# Fitting a nanobody to a bacterial thioredoxin

A tryptophan sits in a loop just ahead of the paired cysteines of this Bacteroidia thioredoxin, offering a binder its broad aromatic face. Here a nanobody is modelled against the surrounding site. All structures and binding changes are computed predictions, not measurements.

Target sequence: MSKRFYRIVKSGRPILVDFYADWCIPCRLMPPVLKEVKVQYKEKVRIIKVNVDHYPDIATRYHIHNIPAVLLFHDGKIKWSGVGVQKLTDISIALKEILI

Starting nanobody: QVQLQESGGGLVQPGGSLRLSCAASGSISRFNSLGWYRQDPGKGRELVALISSGGRTDYAGSVKGRFTISRDNAKNTVYLEMSSLKPEDTAVYYCNATRERGFEHGPTFWGQGTQVTVSS

Predicted structure:
Amino acid sequence: MSKRFYRIVKSGRPILVDFYADWCIPCRLMPPVLKEVKVQYKEKVRIIKVNVDHYPDIATRYHIHNIPAVLLFHDGKIKWSGVGVQKLTDISIALKEILI
Amino acid sequence: QVQLQESGGGLVQPGGSLRLSCAASGSISRFNSLGWYRQDPGKGRELVALISSGGRTDYAGSVKGRFTISRDNAKNTVYLEMSSLKPEDTAVYYCNATRERGFEHGPTFWGQGTQVTVSS
Repeated sequence: MSKRFYRIVKSGRPILVDFYADWCIPCRLMPPVLKEVKVQYKEKVRIIKVNVDHYPDIATRYHIHNIPAVLLFHDGKIKWSGVGVQKLTDISIALKEILI
Repeated sequence: QVQLQESGGGLVQPGGSLRLSCAASGSISRFNSLGWYRQDPGKGRELVALISSGGRTDYAGSVKGRFTISRDNAKNTVYLEMSSLKPEDTAVYYCNATRERGFEHGPTFWGQGTQVTVSS
């Protein structure tokens, strides 16, 4: 249900969203990167995953046309986006812009 | 307690073919994703093929056109048909299954591996 997604991204802390599909090989390169992000930022960031085949309405709303894709939300607003496989450095720069 | 067991590996000449099987101890219809990985000695595991519950597939560029992943839910088995085998395909091949858990990372299951050796 998509309502839970919108509640999460409005929850007040930065939310990093990994858009993927079960058949997508490049998408499997993202979990190790996101694990490193979680180790570095711990409770300062929440990381969730959205399966685009199971939640096509979410994918459509945010114009996710290519996967993997990563969105960074803060207070329900998109602060950064990356299309394709992202590196730790790309995500860290985006998080530093919104974390103090 | 789902267990995965691979079979069908062996020694084959370059240009040859092999069919790997991965038998699950439970229903594979409960997994969102099934796949095959391979590992050279001293390296990390490389993802070579994925298949979704709906039957959609993707392949690593190095095996595209030569390998075919398939699933048989009635037999709880995943297959990897390998053709036009090359020495660089030599590796231990692992079956992998994952289950989605809402917006969170779900459990991952691995087989024990089966050796494929391509040698002239």

Numbering is sequential along each chain, with no antibody scheme. Every substitution is in the nanobody, and each variant is compared with the parent sequence, the best design up to that point.

1. Asp58 to Glu in CDR2, with Gly102 to Arg and Phe103 to Arg in CDR3, is predicted to destabilize the complex greatly. In the parent, Asp58 hydrogen-bonds to the target's Ile25 backbone, while Phe103 nestles among target residues Arg4, Phe5, Ile48, Val50 and Tyr55. Arginine plausibly suits that largely hydrophobic patch poorly, but the variant cannot be placed reliably and no single cause emerges.

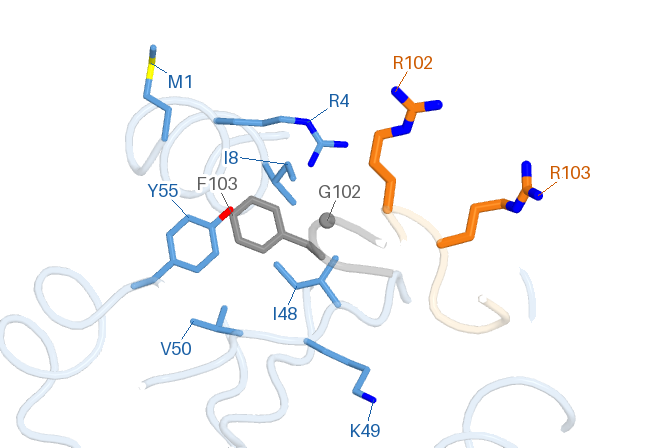
Phe103 to Arg and Gly102 to Arg, overlaid on the parent pose near target Arg4, Ile48 and Lys49, with old side chains gray, new ones orange and target residues blue. Dashes in these pictures mark polar contacts in a single prediction; the text goes by what most predictions agree on, which may be fewer bonds.

2. Asn32 to Ser in CDR1, together with Phe103 to Leu, ranks lower. Ser32 gains a hydrogen bond to the target's Asp22. Leu103 keeps the backbone hydrogen bond to target Lys49 but no longer reaches Val50 or Tyr55, so a less completely filled patch may outweigh the gain.

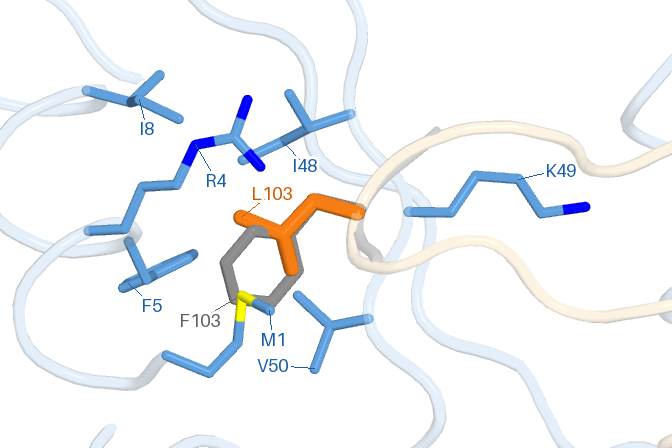
Phe103 to Leu beside target Arg4, Phe5 and Ile48.

3. Ser52 to Lys in CDR2, plus Asn96 to Glu and Thr98 to Phe in CDR3, is expected to reduce affinity sharply. The nanobody shifts to a different pose. Lys52 leaves the target's Asp22 and Trp23 for the His54 backbone, Phe98 meets target Asn51, His54 and Tyr55, and Glu96 bonds to that histidine while lying near the like-charged Asp22. These contacts apparently cannot replace the original arrangement.

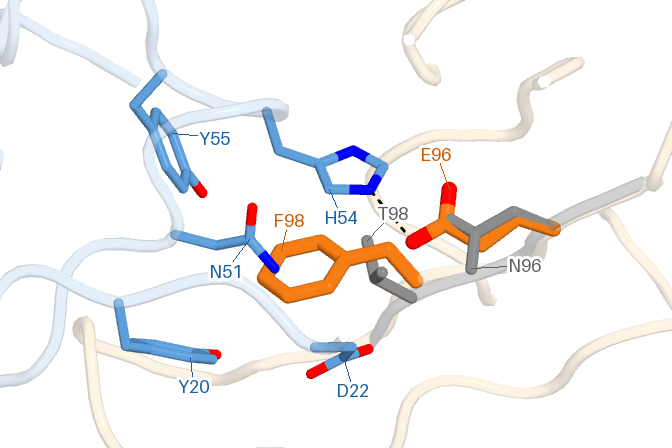
Thr98 to Phe and Asn96 to Glu, with the binders superimposed, near target Asp22, His54 and Tyr55.

4. His105 to Tyr, in CDR3, is predicted to boost binding. Histidine only grazes the target's Lys49, whereas tyrosine rests against Lys49 and Pro31 and hydrogen-bonds to Asp18. The longer side chain seems to suit a spot offering both nonpolar surface and a carboxylate for its hydroxyl. This variant becomes the parent sequence.

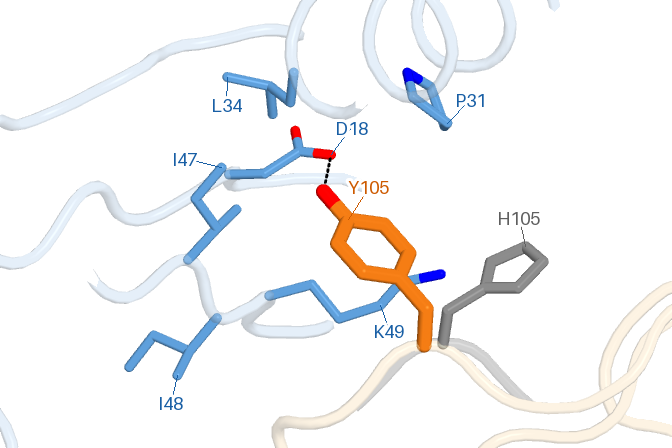
His105 to Tyr among target Asp18, Pro31 and Lys49.

5. Asn32 to Ser, paired with Tyr59 to Met in CDR2, ranks higher. Serine again hydrogen-bonds to the target's Asp22, which asparagine only brushes, while position 59 stays marginal to target Ile25. The new bond is the likelier explanation, though neither substitution is tested alone. Both carry forward.

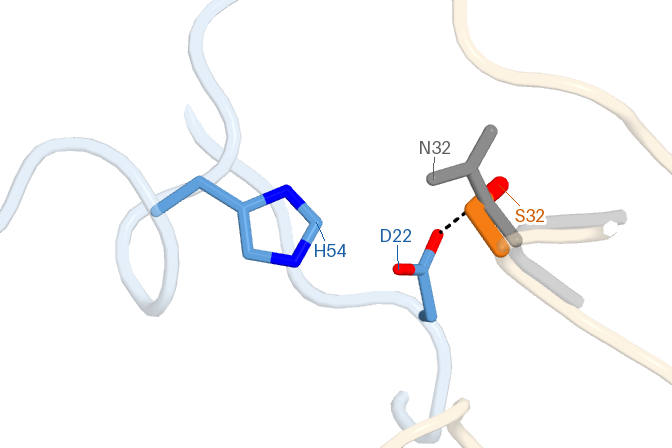
Asn32 to Ser near target Asp22 and His54.

6. Combining Arg56 to Ile in CDR2 with Tyr105 to Pro is predicted to diminish binding severely. The parent's Arg56 lies against the target's Trp23, and Tyr105 bonds to target Asp18. Proline lacks that hydroxyl and constrains the backbone, while isoleucine is shorter than arginine and uncharged. No dependable pose emerges, and either change could be responsible.

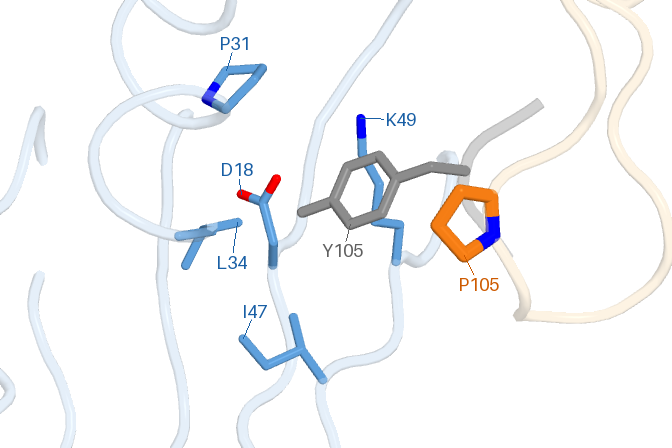
Tyr105 to Pro with target Asp18, Pro31 and Lys49.

7. Arg56 to Lys leaves predicted affinity essentially unchanged. Lysine retains the contact with the target's Trp23 and forms a salt bridge with its Asp53. Either long, positive side chain appears to serve, and the parent keeps arginine.

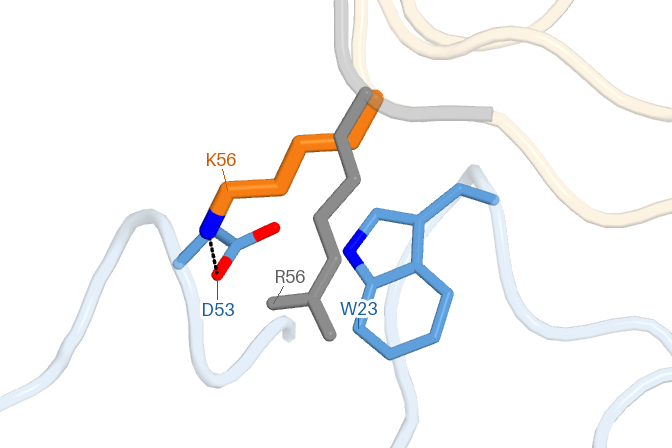
Arg56 to Lys beside target Trp23 and Asp53.

8. Glu100 to Tyr and Phe103 to Glu, both in CDR3, together rank far lower. The parent's Glu100 hydrogen-bonds to target Tyr20, Asn51 and His54, and its Phe103 now also reaches target Ile58. The swap puts a bulky ring in a polar site and a charge in a greasy one, which may be why no convincing pose results.

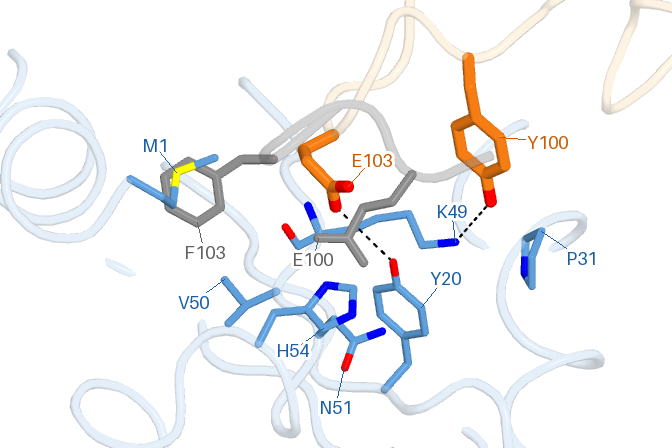
Phe103 to Glu and Glu100 to Tyr near target Tyr20, Lys49, Asn51 and His54.

9. Ser52 to Asp is expected to reduce affinity. Like serine, aspartate sits against the target's Asp22 and Trp23, but it brings a negative charge close to target Asp53. Repulsion in this acidic corner is the probable cost.

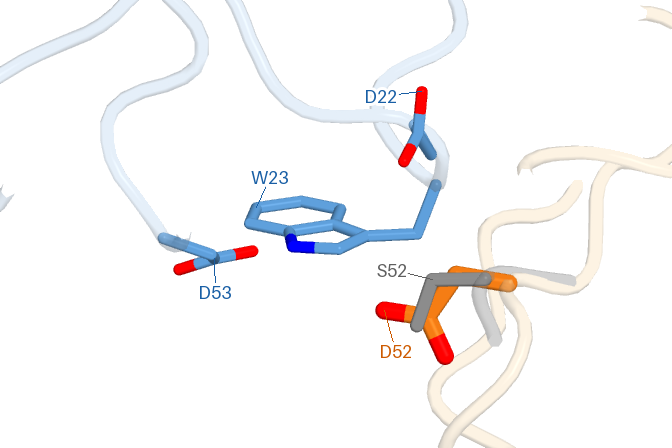
Ser52 to Asp among target Asp22, Trp23 and Asp53.

10. Ser32 to Met with Arg56 to Phe is predicted to destabilize the complex substantially. Methionine cannot supply serine's hydrogen bond to the target's Asp22, and phenylalanine removes the positive charge beside target Trp23. The variant's placement is too uncertain to show which matters more.

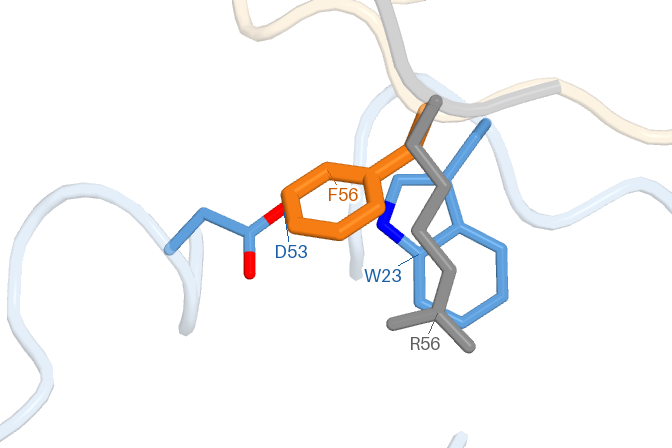
Arg56 to Phe, overlaid on the parent pose, near target Trp23 and Asp53.

11. On its own, Phe103 to Ile is predicted to diminish binding sharply. Isoleucine keeps the backbone bond to the target's Lys49 and touches its Met1, Arg4 and Ile48, but loses Phe5, Val50, Tyr55 and Ile58. The nanobody's Glu100 also loses its bond to target Asn51. Hydrophobicity alone seems insufficient here, and the reach and flat shape of the ring probably matter.

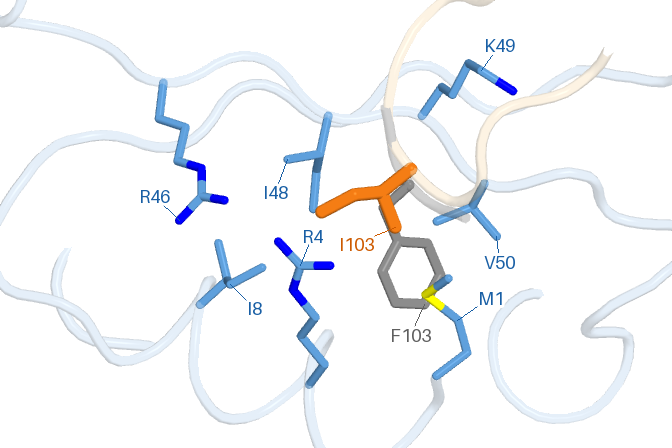
Phe103 to Ile beside target Met1, Arg4 and Ile48.

12. Leu50 to Val in CDR2, Phe103 to Ser and Tyr105 to Trp rank far lower as a set. The parent's Leu50 spans target Trp23, Ile25 and Arg28. Valine has less reach, serine offers little to the hydrophobic patch, and tryptophan lacks the hydroxyl suited to target Asp18. Without a trustworthy pose, these remain possible causes only.

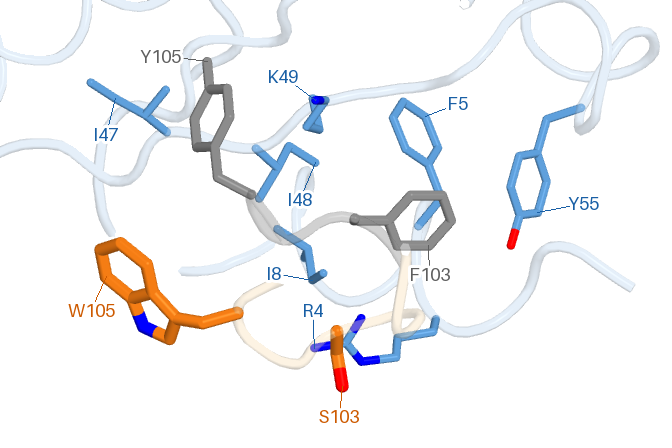
Phe103 to Ser and Tyr105 to Trp, overlaid on the parent pose, near target Phe5, Ile48 and Lys49.

13. Asp58 to Gly, Met59 to Tyr and, in CDR3, Thr108 to Glu are together expected to enhance affinity. Glycine gives up the hydrogen bond to the target's Ile25 backbone and only skims Trp23 and Ile25. The restored Tyr59 remains peripheral, and position 108 makes no lasting target contact before or after. These contacts do not explain the gain. All three substitutions enter the parent sequence.

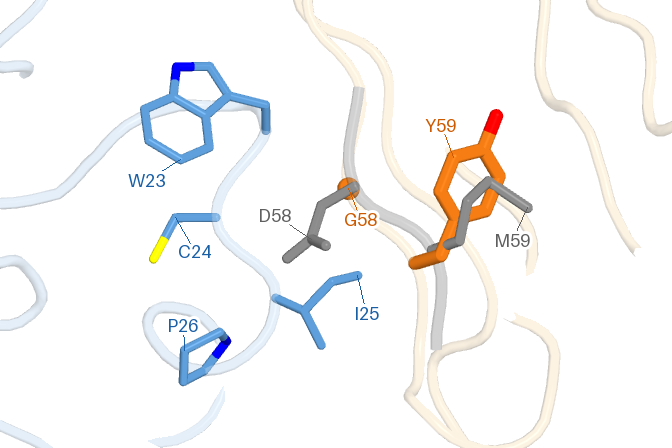
Asp58 to Gly and Met59 to Tyr near target Trp23 and Ile25.

14. Gly58 to Phe alongside Phe103 to Tyr is predicted to destabilize the complex greatly. A large ring at 58 might crowd the target's Trp23 and Ile25, while an added hydroxyl at 103 might fit badly near its Phe5 and Ile58. The pose is unresolved, so neither idea can be checked.

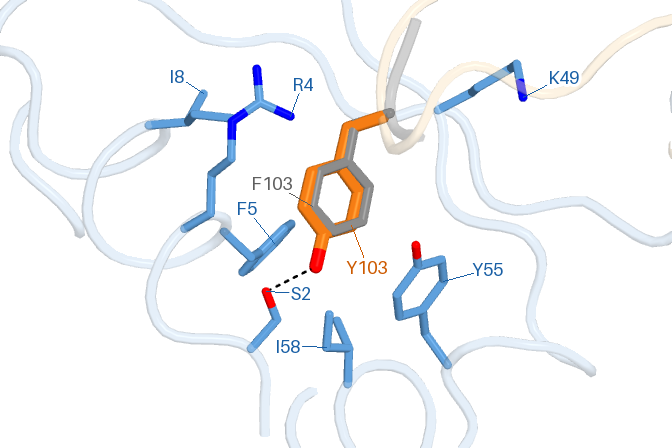
Phe103 to Tyr with target Phe5, Tyr55 and Ile58.

15. Arg56 to Phe, this time alone, ranks lower. In the current parent, arginine both leans on the target's Trp23 and forms a salt bridge with its Asp53. Phenylalanine preserves only the tryptophan contact. Since lysine is tolerated, the positive charge looks like the useful feature.

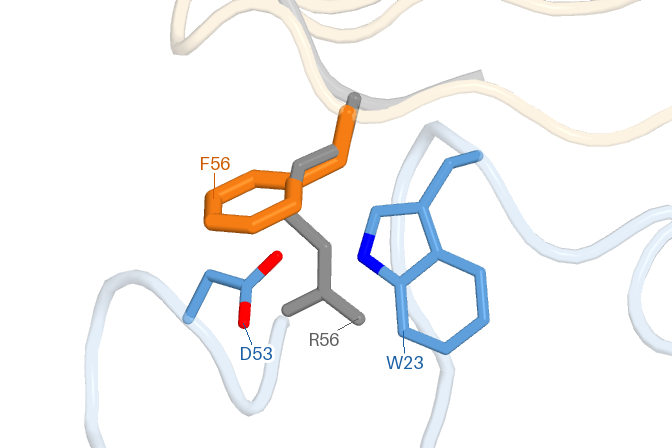
Arg56 to Phe beside target Trp23 and Asp53.

16. Tyr59 to Arg makes no appreciable difference to predicted binding. Both side chains hardly reach the target's Ile25, consistent with a permissive position at the rim. The parent sequence stands.

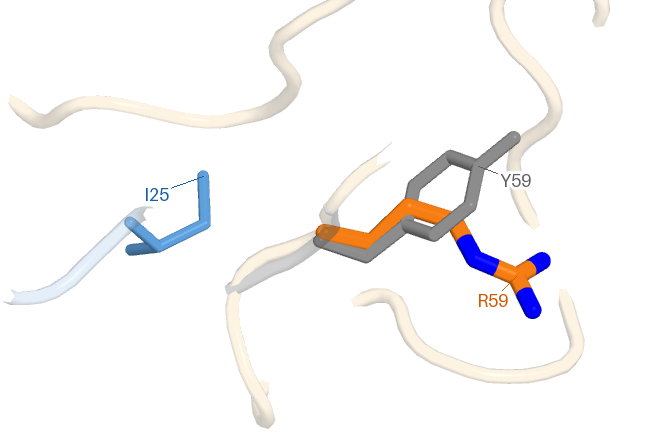
Tyr59 to Arg near target Ile25.

The best design is variant 13, which ranks far higher than the start and has a confidently predicted interface. It carries Asn32 to Ser, Asp58 to Gly, His105 to Tyr and Thr108 to Glu.

Final nanobody: QVQLQESGGGLVQPGGSLRLSCAASGSISRFSSLGWYRQDPGKGRELVALISSGGRTGYAGSVKGRFTISRDNAKNTVYLEMSSLKPEDTAVYYCNATRERGFEYGPEFWGQGTQVTVSS

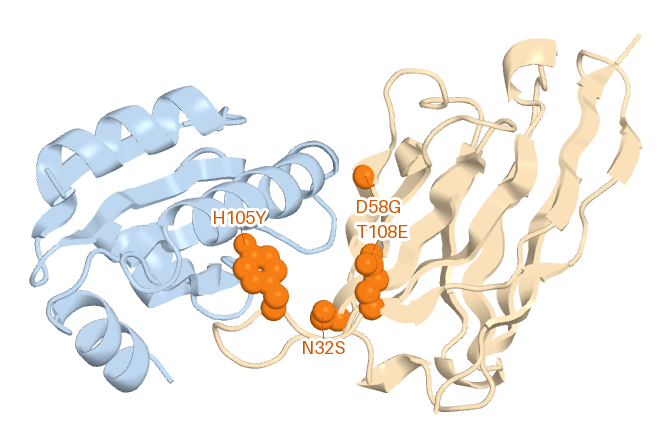
The final complex, with the target pale blue, the nanobody pale orange and side chains that differ from the start as orange spheres.

The predictions favor a CDR3 with phenylalanine at 103, filling the target's patch around Phe5, Ile48, Val50, Tyr55 and Ile58, and tyrosine at 105, reaching target Asp18, Pro31 and Lys49. Nearby, the nanobody's Glu100 hydrogen-bonds to target Asn51 and His54, and its Glu104 pairs with target Arg46.

Around the target's Trp23, the predictions favor a long positive side chain at nanobody position 56, a small neutral one at 52 and, less certainly, serine at 32 and glycine at 58. The nanobody's Leu47 and Leu50 cover target Ile25 and Arg28, while its Ser33 and Tyr37 hydrogen-bond to that arginine, though none of these is tested alone. Position 59 appears tolerant. The changes to avoid are a negative charge at 52, loss of the positive charge at 56 and replacement of Phe103, since every variant that alters this ring ranks lower.